Engineer: What surface does this antibody Fv cover on the 17 kDa surface antigen of Rickettsia bellii?

The target is: CQGPGGMNKQGSGTLIGGTAGALLGSQFGGGTGRLAAVGAGALLGAILGNQIGAGMDEQDRKLAELTSQRALEAAPSGSSVQWRNPDNGNYGTVTPSKAYKNNTGQYCREYTQTVVVGGKQQKAYGTACRQPDGQWQVVN

The starting design is: VH: QVQLVQSGAEVKKPGASVKVSCKAFGYFIEFDISHWVRQAPGQGLEWVGWIYPLIDKTKYAQKFQGRVTMTRDTSISTAYMELSRLRSDDTAVYYCARVLVESGALLMMVWGQGTMVTVSS VL: DIQMTQSPSSVSASVGDRVTIACRASQDISNRLNWYQQRPGKAPQLLIYAASNLQSGVPSRFSGSGSGTDFTLTINSLQPEDFATYYCQQYGSYPWTFGGGTKLEIK

Co-folded model of the target and the binder:
């Protein structure tokens, strides 16, 4: 048998047909070693402002925020990253678009979020920019 | 493109423990729930439990409670299932599987190749 | 626990035949049922999710139907590659449970 190092044909930075798990590590500064600060809700503003988002519990919000931070940091443009709360069945997605640099040199990405709470779906759009500490924050 | 590769077959005596690994390629394991399912020779499939690496939470079928421990090492994209106090009826192929949501459905879309664990005296 | 009863346990059929496999849940699971195919020595592969939705890449000769407690997998115009074992699986409550399987053998 061929050893692990020689058995996979890995496309550097390219993932096709994958769902939420098609991540390539950090695209913007470092490896995958930093988790975003949890509990801030910085990327959930538009979702939380509607009646469906108001039904998200604490674990839903934590999963959505953590997933959104990692998707903005590591997901290819157009790739959907999912989260699911195994306790209540609520779930959502984050789909970032291509990154660009703003006038101050920060990387920014537009993104689409969905959330499904009790079978009812809400979609929201946002733009976030990467901060010096590696955390993404909404700018619109 | 997404692939789960499991550790090799194991032969164990009753009372021992086994730890099966499941390494993900093309995907970081912290984003989805890793499920474990086993299949005794000539038998059907039996759900063992899951681990959600992002938040390090687990759930086990009651039958395995107290004997199974699921862990993860996200730095190498690997989930683990350890089963202790092995009995001859724990002889089975153990699979890891990635569960995704599609339109509200929960799908075991990607499966590892399986790890045969044989428990014999 | 939700018990899943699958029938028949085995069936012999010829290429071109139509085969129907039944799965019954011990309580109402709505449409929360998946079907898997398992070839000898291989991991299961998803065929149908949420009772009736065909997974991408699965031939259209496979179909699923049912809701509540009674579910059916149908294979129209059986092909040589379809000889495998088929499992239903509920995800309506933990623990997730599987049917006992239906082994489809070539005649």
């Amino acid at each position: 048998c061929q050893g692990p190092g020689g058995m996979n044909k890995q496309g550097s930075g390219t993932l096709i047909g994958g769902t939420a798990g098609a991540l390539l590590g950090s695209q913007f500064g470092g490896g995958t070693g930093r988790l975003a600060a949890v509990g801030a809700g910085a990327l959930l503003g538009a979702i939380l402002g509607n009646q469906i988002g108001a039904g998200m519990d604490e674990q839903d919000r934590k999963l959505a925020e953590l997933t959104s931070q990692r998707a903005l940091e590591a997901a290819p443009s157009g790739s959907s990253v999912q989260w699911r709360n195994p306790d209540n069945g609520n779930y959502g997605t984050v789909t970032p678009s291509k990154a660009y640099k703003n006038n101050t040199g920060q990387y920014c990405r537009e993104y689409t979020q969905t959330v499904v709470v009790g079978g009812k779906q809400q979609k929201a759009y946002g733009t976030a920019c990467r901060q010096p500490d590696g955390q993404w924050q909404v700018v619109n | 493109q997404v692939q789960l590769v499991q550790s090799g077959a194991e032969v164990k005596k009753p009372g021992a423990s086994v730890k099966v690994s499941c390494k993900a390629f093309g995907y970081f394991i912290e984003f989805d729930i890793s499920h474990w399912v086993r299949q005794a020779p000539g038998q059907g499939l039996e759900w063992v439990g899951w681990i959600y690496p992002l938040i390090d939470k687990t759930k086990y079928a009651q039958k395995f409670q107290g004997r199974v421990t699921m862990t993860r090492d996200t730095s190498i994209s690997t989930a683990y299932m350890e089963l202790s106090r092995l009995r001859s009826d724990d002889t089975a192929v153990y699979y890891c599987a990635r569960v995704l949501v599609e339109s509200g459905a929960l799908l075991m879309m990607v499966w590892g190749q399986g790890t045969m664990v044989t428990v014999s005296s | 626990d939700i018990q899943m009863t699958q029938s028949p346990s085995s069936v012999s059929a010829s290429v071109g035949d139509r085969v129907t496999i039944a799965c019954r849940a011990s309580q109402d699971i709505s449409n929360r049922l998946n079907w898997y195919q398992q070839r000898p020595g291989k991991a299961p592969q998803l065929l149908i999710y949420a009772a009736s939705n065909l997974q991408s890449g699965v031939p259209s000769r496979f179909s699923g139907s049912g809701s509540g407690t009674d579910f059916t997998l149908t294979i129209n115009s059986l092909q040589p590659e379809d000889f495998a074992t088929y499992y239903c699986q509920q995800y309506g409550s933990y623990p997730w449970t599987f049917g006992g399987g239906t082994k489809l053998e070539i005649k």

Analyst: Mainly a helix face bearing L63, L66 and R70, strands bearing Q82, R84 and Y91, and the loop around P86. Structures and binding effects alike are computed, and none has been tested experimentally. I label binder residues heavy or light; the rest are the target's. Numbering is sequential along each chain.

Engineer: Heavy Y52 lies against L63, R84 and P86 and hydrogen-bonds to the R84 backbone, while the heavy G104 backbone bonds to Y91. How does predicted affinity change with heavy Y52Q+G104F?

Analyst: It falls sharply. No reliable pose emerges, and the blame can't be divided between the replacements.

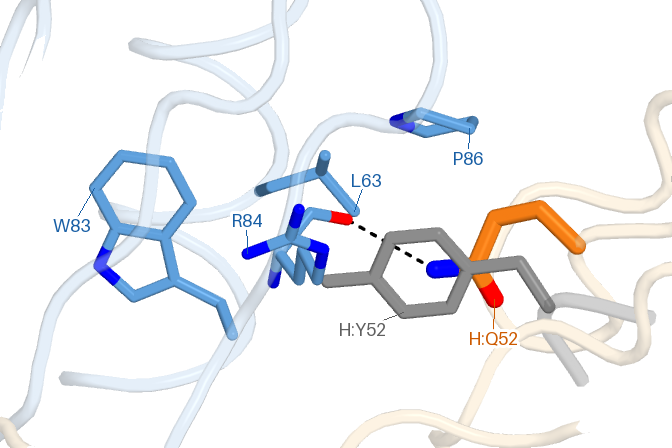
Heavy Y52Q near target L63, R84 and P86, with the old side chain gray, the new orange and target residues blue. These views use one predicted model apiece and draw its polar contacts as dashes; the text follows the consensus of the predictions, so the two can differ.

Engineer: Heavy V101 touches R84 and Y91, and its backbone bonds to Q82. Is heavy V101Y an upgrade or a downgrade?

Analyst: Neither; a predicted sideways move. Tyrosine adds hydrogen bonds to T14 and R84, but losses elsewhere, including heavy K57's salt bridge to D87, may offset them.

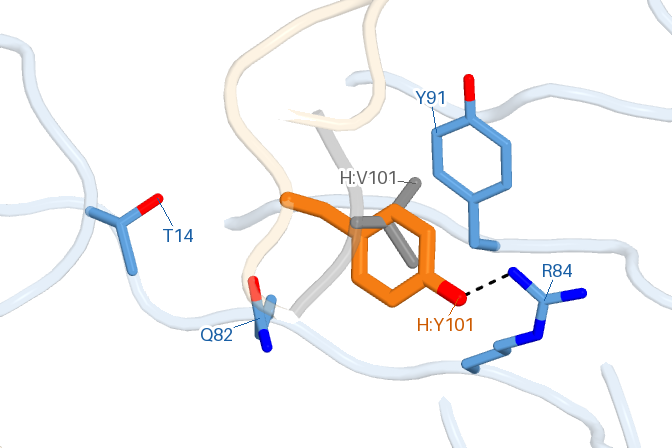
Heavy V101Y with target T14, Q82, R84 and Y91.

Engineer: Heavy F28 rests on L23. Predict target engagement for heavy F28N+V101I, which also changes that valine.

Analyst: Probably no change. Asparagine touches A22 and L23, and isoleucine still meets R84 and Y91, perhaps preserving enough packing as the pose shifts.

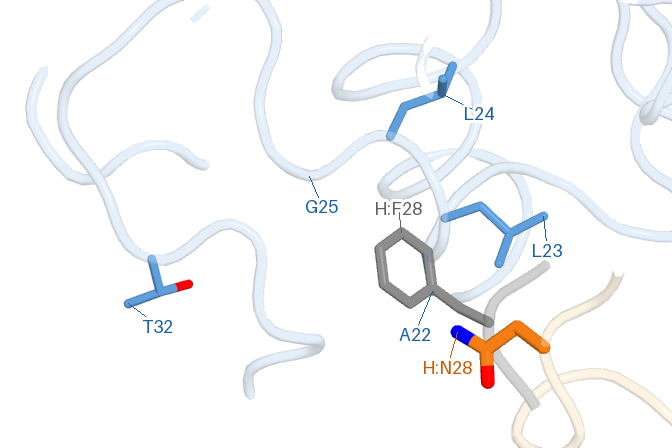
Heavy F28N near target A22, L23 and L24.

Engineer: Heavy S103 only grazes Y91. Heavy S103D: keep or toss?

Analyst: Either; modelled binding is about the same, so serine stays. Aspartate also just brushes Y91, suggesting a peripheral position.

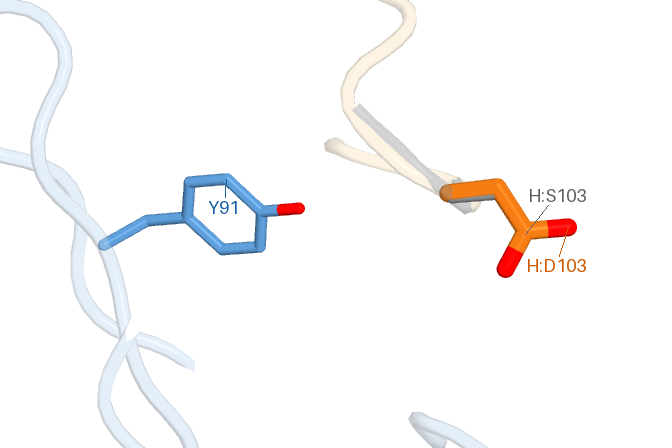
Heavy S103D beside target Y91, with the old binder overlaid on the new pose.

Engineer: Heavy I55 contacts Q59, K62 and L63. Describe the effect of heavy I55M.

Analyst: Predicted affinity holds steady. In a different pose, methionine exchanges K62 for N85 and P86, apparently an even trade.

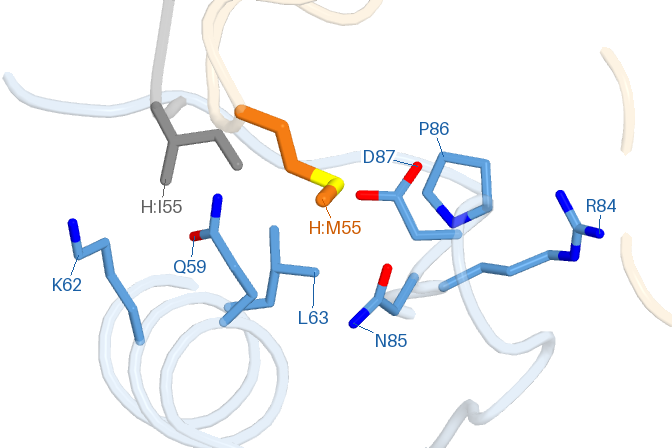
Heavy I55M among target Q59, K62, L63, N85 and P86.

Engineer: Heavy L54 sits against L66. Is the heavy L54I variant an upgrade or a downgrade?

Analyst: A predicted upgrade, and it becomes the baseline. Isoleucine reaches both L66 and T67, and heavy E30 now packs against R70. Branching nearer the backbone may fit this helix face better.

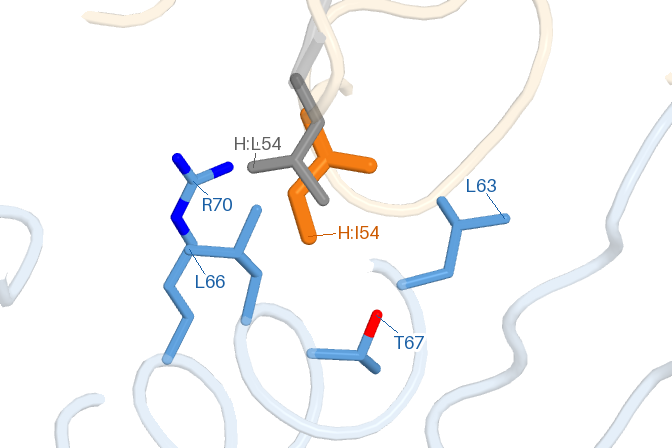
Heavy L54I with target L66, T67 and R70.

Engineer: Heavy G104 has that backbone bond to Y91, and heavy L106 leans on R84. Predict the consequence of heavy G104D+L106D.

Analyst: Probably stronger engagement, and both join the baseline. Heavy D104 merely skims Q121 and heavy D106 has no lasting contact, but heavy D32 and the heavy V99 backbone gain hydrogen bonds to Q82. The benefit may come from that repositioning, with neither replacement separately creditable.

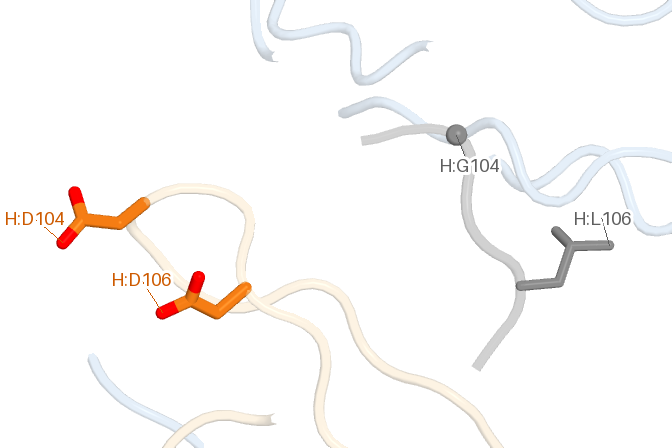
Heavy G104D+L106D, with the old binder overlaid on the new pose and no target residue close enough to draw.

Engineer: Heavy F28 now touches I16. Heavy F28N alone: keep or toss?

Analyst: Either; expected binding hardly moves, and phenylalanine stays. Asparagine meets A22 instead. New contacts with Q10 elsewhere may balance the loss of heavy D32's bond to Q82.

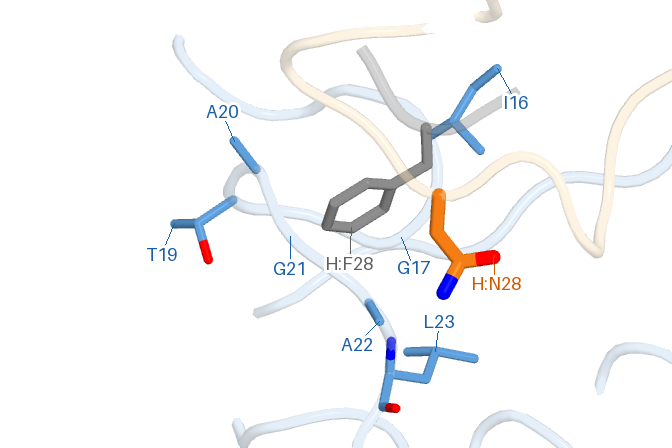
Heavy F28N near target I16 and A22.

Engineer: Heavy S103 now brushes S12. What happens to predicted affinity with heavy S103M?

Analyst: It stays level. Methionine settles against G13 and T14, but heavy I54 leaves L66, possibly cancelling the gain.

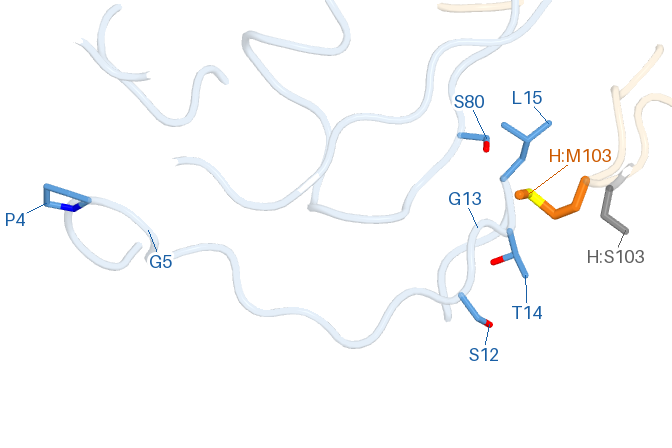
Heavy S103M with target S12, G13 and T14.

Engineer: Heavy D32 packs against and bonds to Q82, and heavy I54 contacts L66. Is heavy D32N+I54L an upgrade or a downgrade?

Analyst: A large predicted downgrade, with no dependable pose. It removes a charge and reverses an earlier gain, so either replacement could contribute.

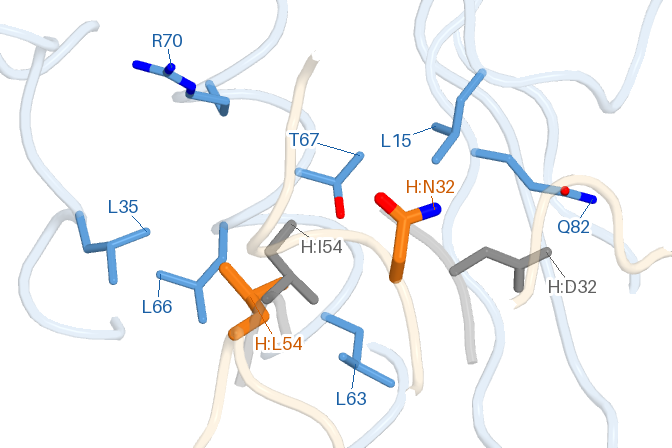
Heavy D32N+I54L with target L66, T67 and Q82.

Engineer: Heavy Y52 still spans L63, R84 and P86. Predict engagement with heavy Y52M.

Analyst: Probably far weaker. The pose is too uncertain to read, but methionine has neither ring nor hydroxyl, so hydrophobicity alone seems insufficient.

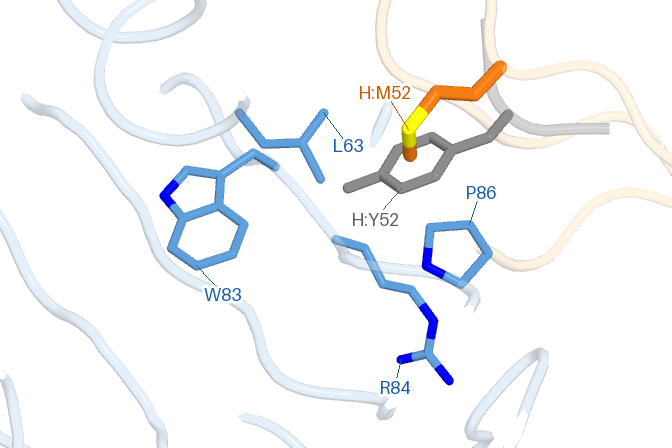
Heavy Y52M among target L63, R84 and P86.

Engineer: Heavy Y27 makes glancing contact with L15 through G18 and with Q82. Heavy Y27Q: keep or toss?

Analyst: Keep; predicted binding improves, giving a new baseline. Glutamine has no persistent target contact, but heavy F28 gains A74 and A75, and heavy F31 trades V81 for L24. Removing the ring may let its neighbours settle better.

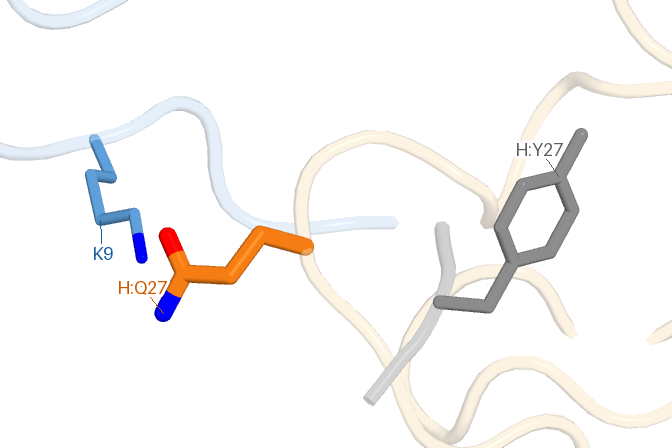
Heavy Y27Q near target K9, with the old binder overlaid on the new pose.

Engineer: Light R32 lies against N88. Describe the change with light R32L.

Analyst: Predicted affinity is essentially unchanged, so arginine stays. Leucine also touches N88, suggesting the positive charge is dispensable.

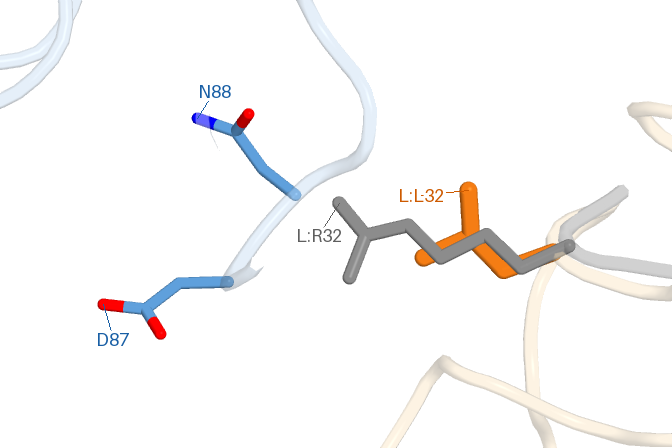
Light R32L beside target D87 and N88.

Engineer: Heavy D32 bonds to Q82, which heavy L100 scarcely reaches. Is heavy D32N+L100V an upgrade or a downgrade?

Analyst: A steep downgrade, as modelled. Asparagine keeps a bond to Q82 and valine grazes it, but heavy V99 loses its bond there and heavy I55 leaves L63. Both variants containing heavy D32N fare badly, which casts suspicion on it without isolating it.

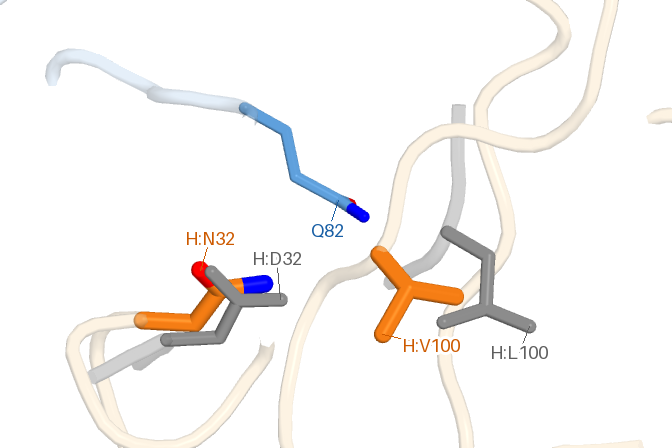
Heavy D32N+L100V around target Q82.

Engineer: Predict the consequence of changing only that partner of Q82, with heavy D32Q.

Analyst: Probably weaker engagement. Glutamine touches Q82 without the hydrogen bond, and heavy F28 slips off A74, A75 and P76. Aspartate's shorter reach, its charge or both may matter.

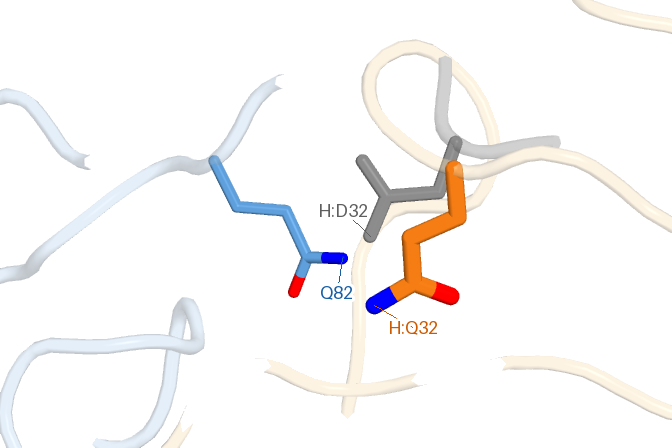
Heavy D32Q beside target Q82, with the old binder overlaid on the new pose.

Engineer: Heavy Y52 combines its packing with that bond to the R84 backbone. Heavy Y52W: keep or toss?

Analyst: Toss; computed binding worsens greatly, leaving no trustworthy pose. Tryptophan is aromatic but bulkier and lacks the hydroxyl. Alongside glutamine and methionine, it suggests the site needs tyrosine's particular shape and bonding.

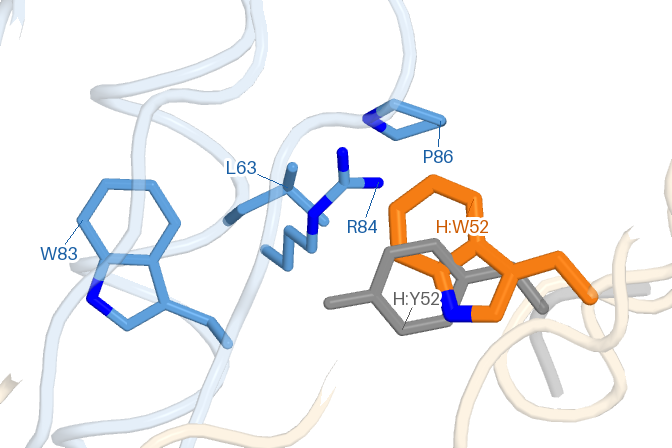
Heavy Y52W among target L63, R84 and P86.

Engineer: Light W96 rests against P86. How does predicted affinity respond to light W96L?

Analyst: It falls. Leucine makes no consistent target contact, probably because it is too small to reach the proline, which packs well against aromatic faces.

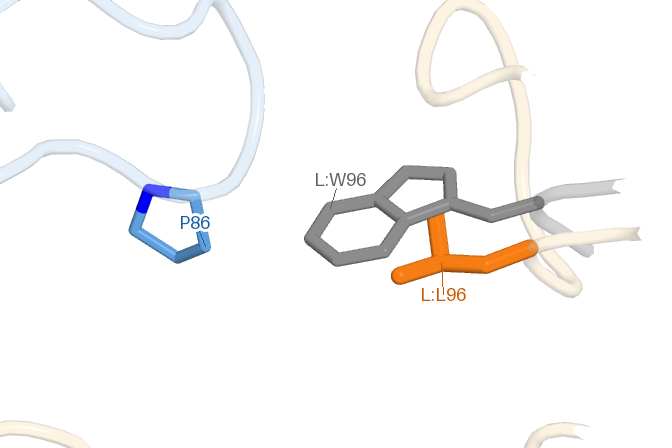
Light W96L beside target P86.

Engineer: Which design ranks best overall?

Analyst: The variant carrying heavy Y27Q+L54I+G104D+L106D. It is predicted to bind far better than the start, with a confidently modelled interface.

Its sequence is: VH: QVQLVQSGAEVKKPGASVKVSCKAFGQFIEFDISHWVRQAPGQGLEWVGWIYPIIDKTKYAQKFQGRVTMTRDTSISTAYMELSRLRSDDTAVYYCARVLVESDADLMMVWGQGTMVTVSS VL: DIQMTQSPSSVSASVGDRVTIACRASQDISNRLNWYQQRPGKAPQLLIYAASNLQSGVPSRFSGSGSGTDFTLTINSLQPEDFATYYCQQYGSYPWTFGGGTKLEIK

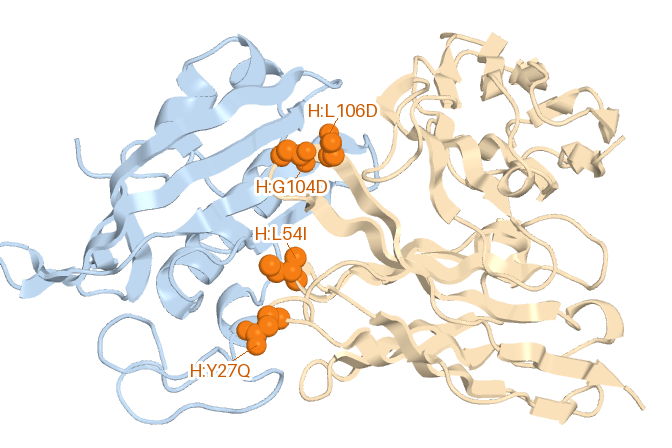
The final complex, with the target pale blue, the binder pale orange and side chains that differ from the start as orange spheres.

Engineer: What does this target want from a binder?

Analyst: The predictions favor aromatic packing around P86, from light W96 and above all heavy Y52, which also bonds to the R84 backbone. Heavy I33 and heavy W50 share that patch, and light Y94 bonds to D87, though no variant probes them. Along the helix, they favor isoleucine at heavy 54 against L66, with a hydrophobic heavy 55 on L63 and heavy E30 in a salt bridge with R70. On the strands, they favor aspartate at heavy 32 bonding to Q82, supported by the backbones of heavy V99 and heavy V101.

Away from close contact, they favor glutamine at heavy 27 and the aspartate pair at heavy 104 and 106, apparently for how the neighbours then sit. Heavy 28, heavy 103 and light 32 tolerate the replacements tried. Avoid replacing heavy Y52, shrinking light W96 or turning heavy D32 into an amide, and don't assume that extra contacts mean higher predicted affinity.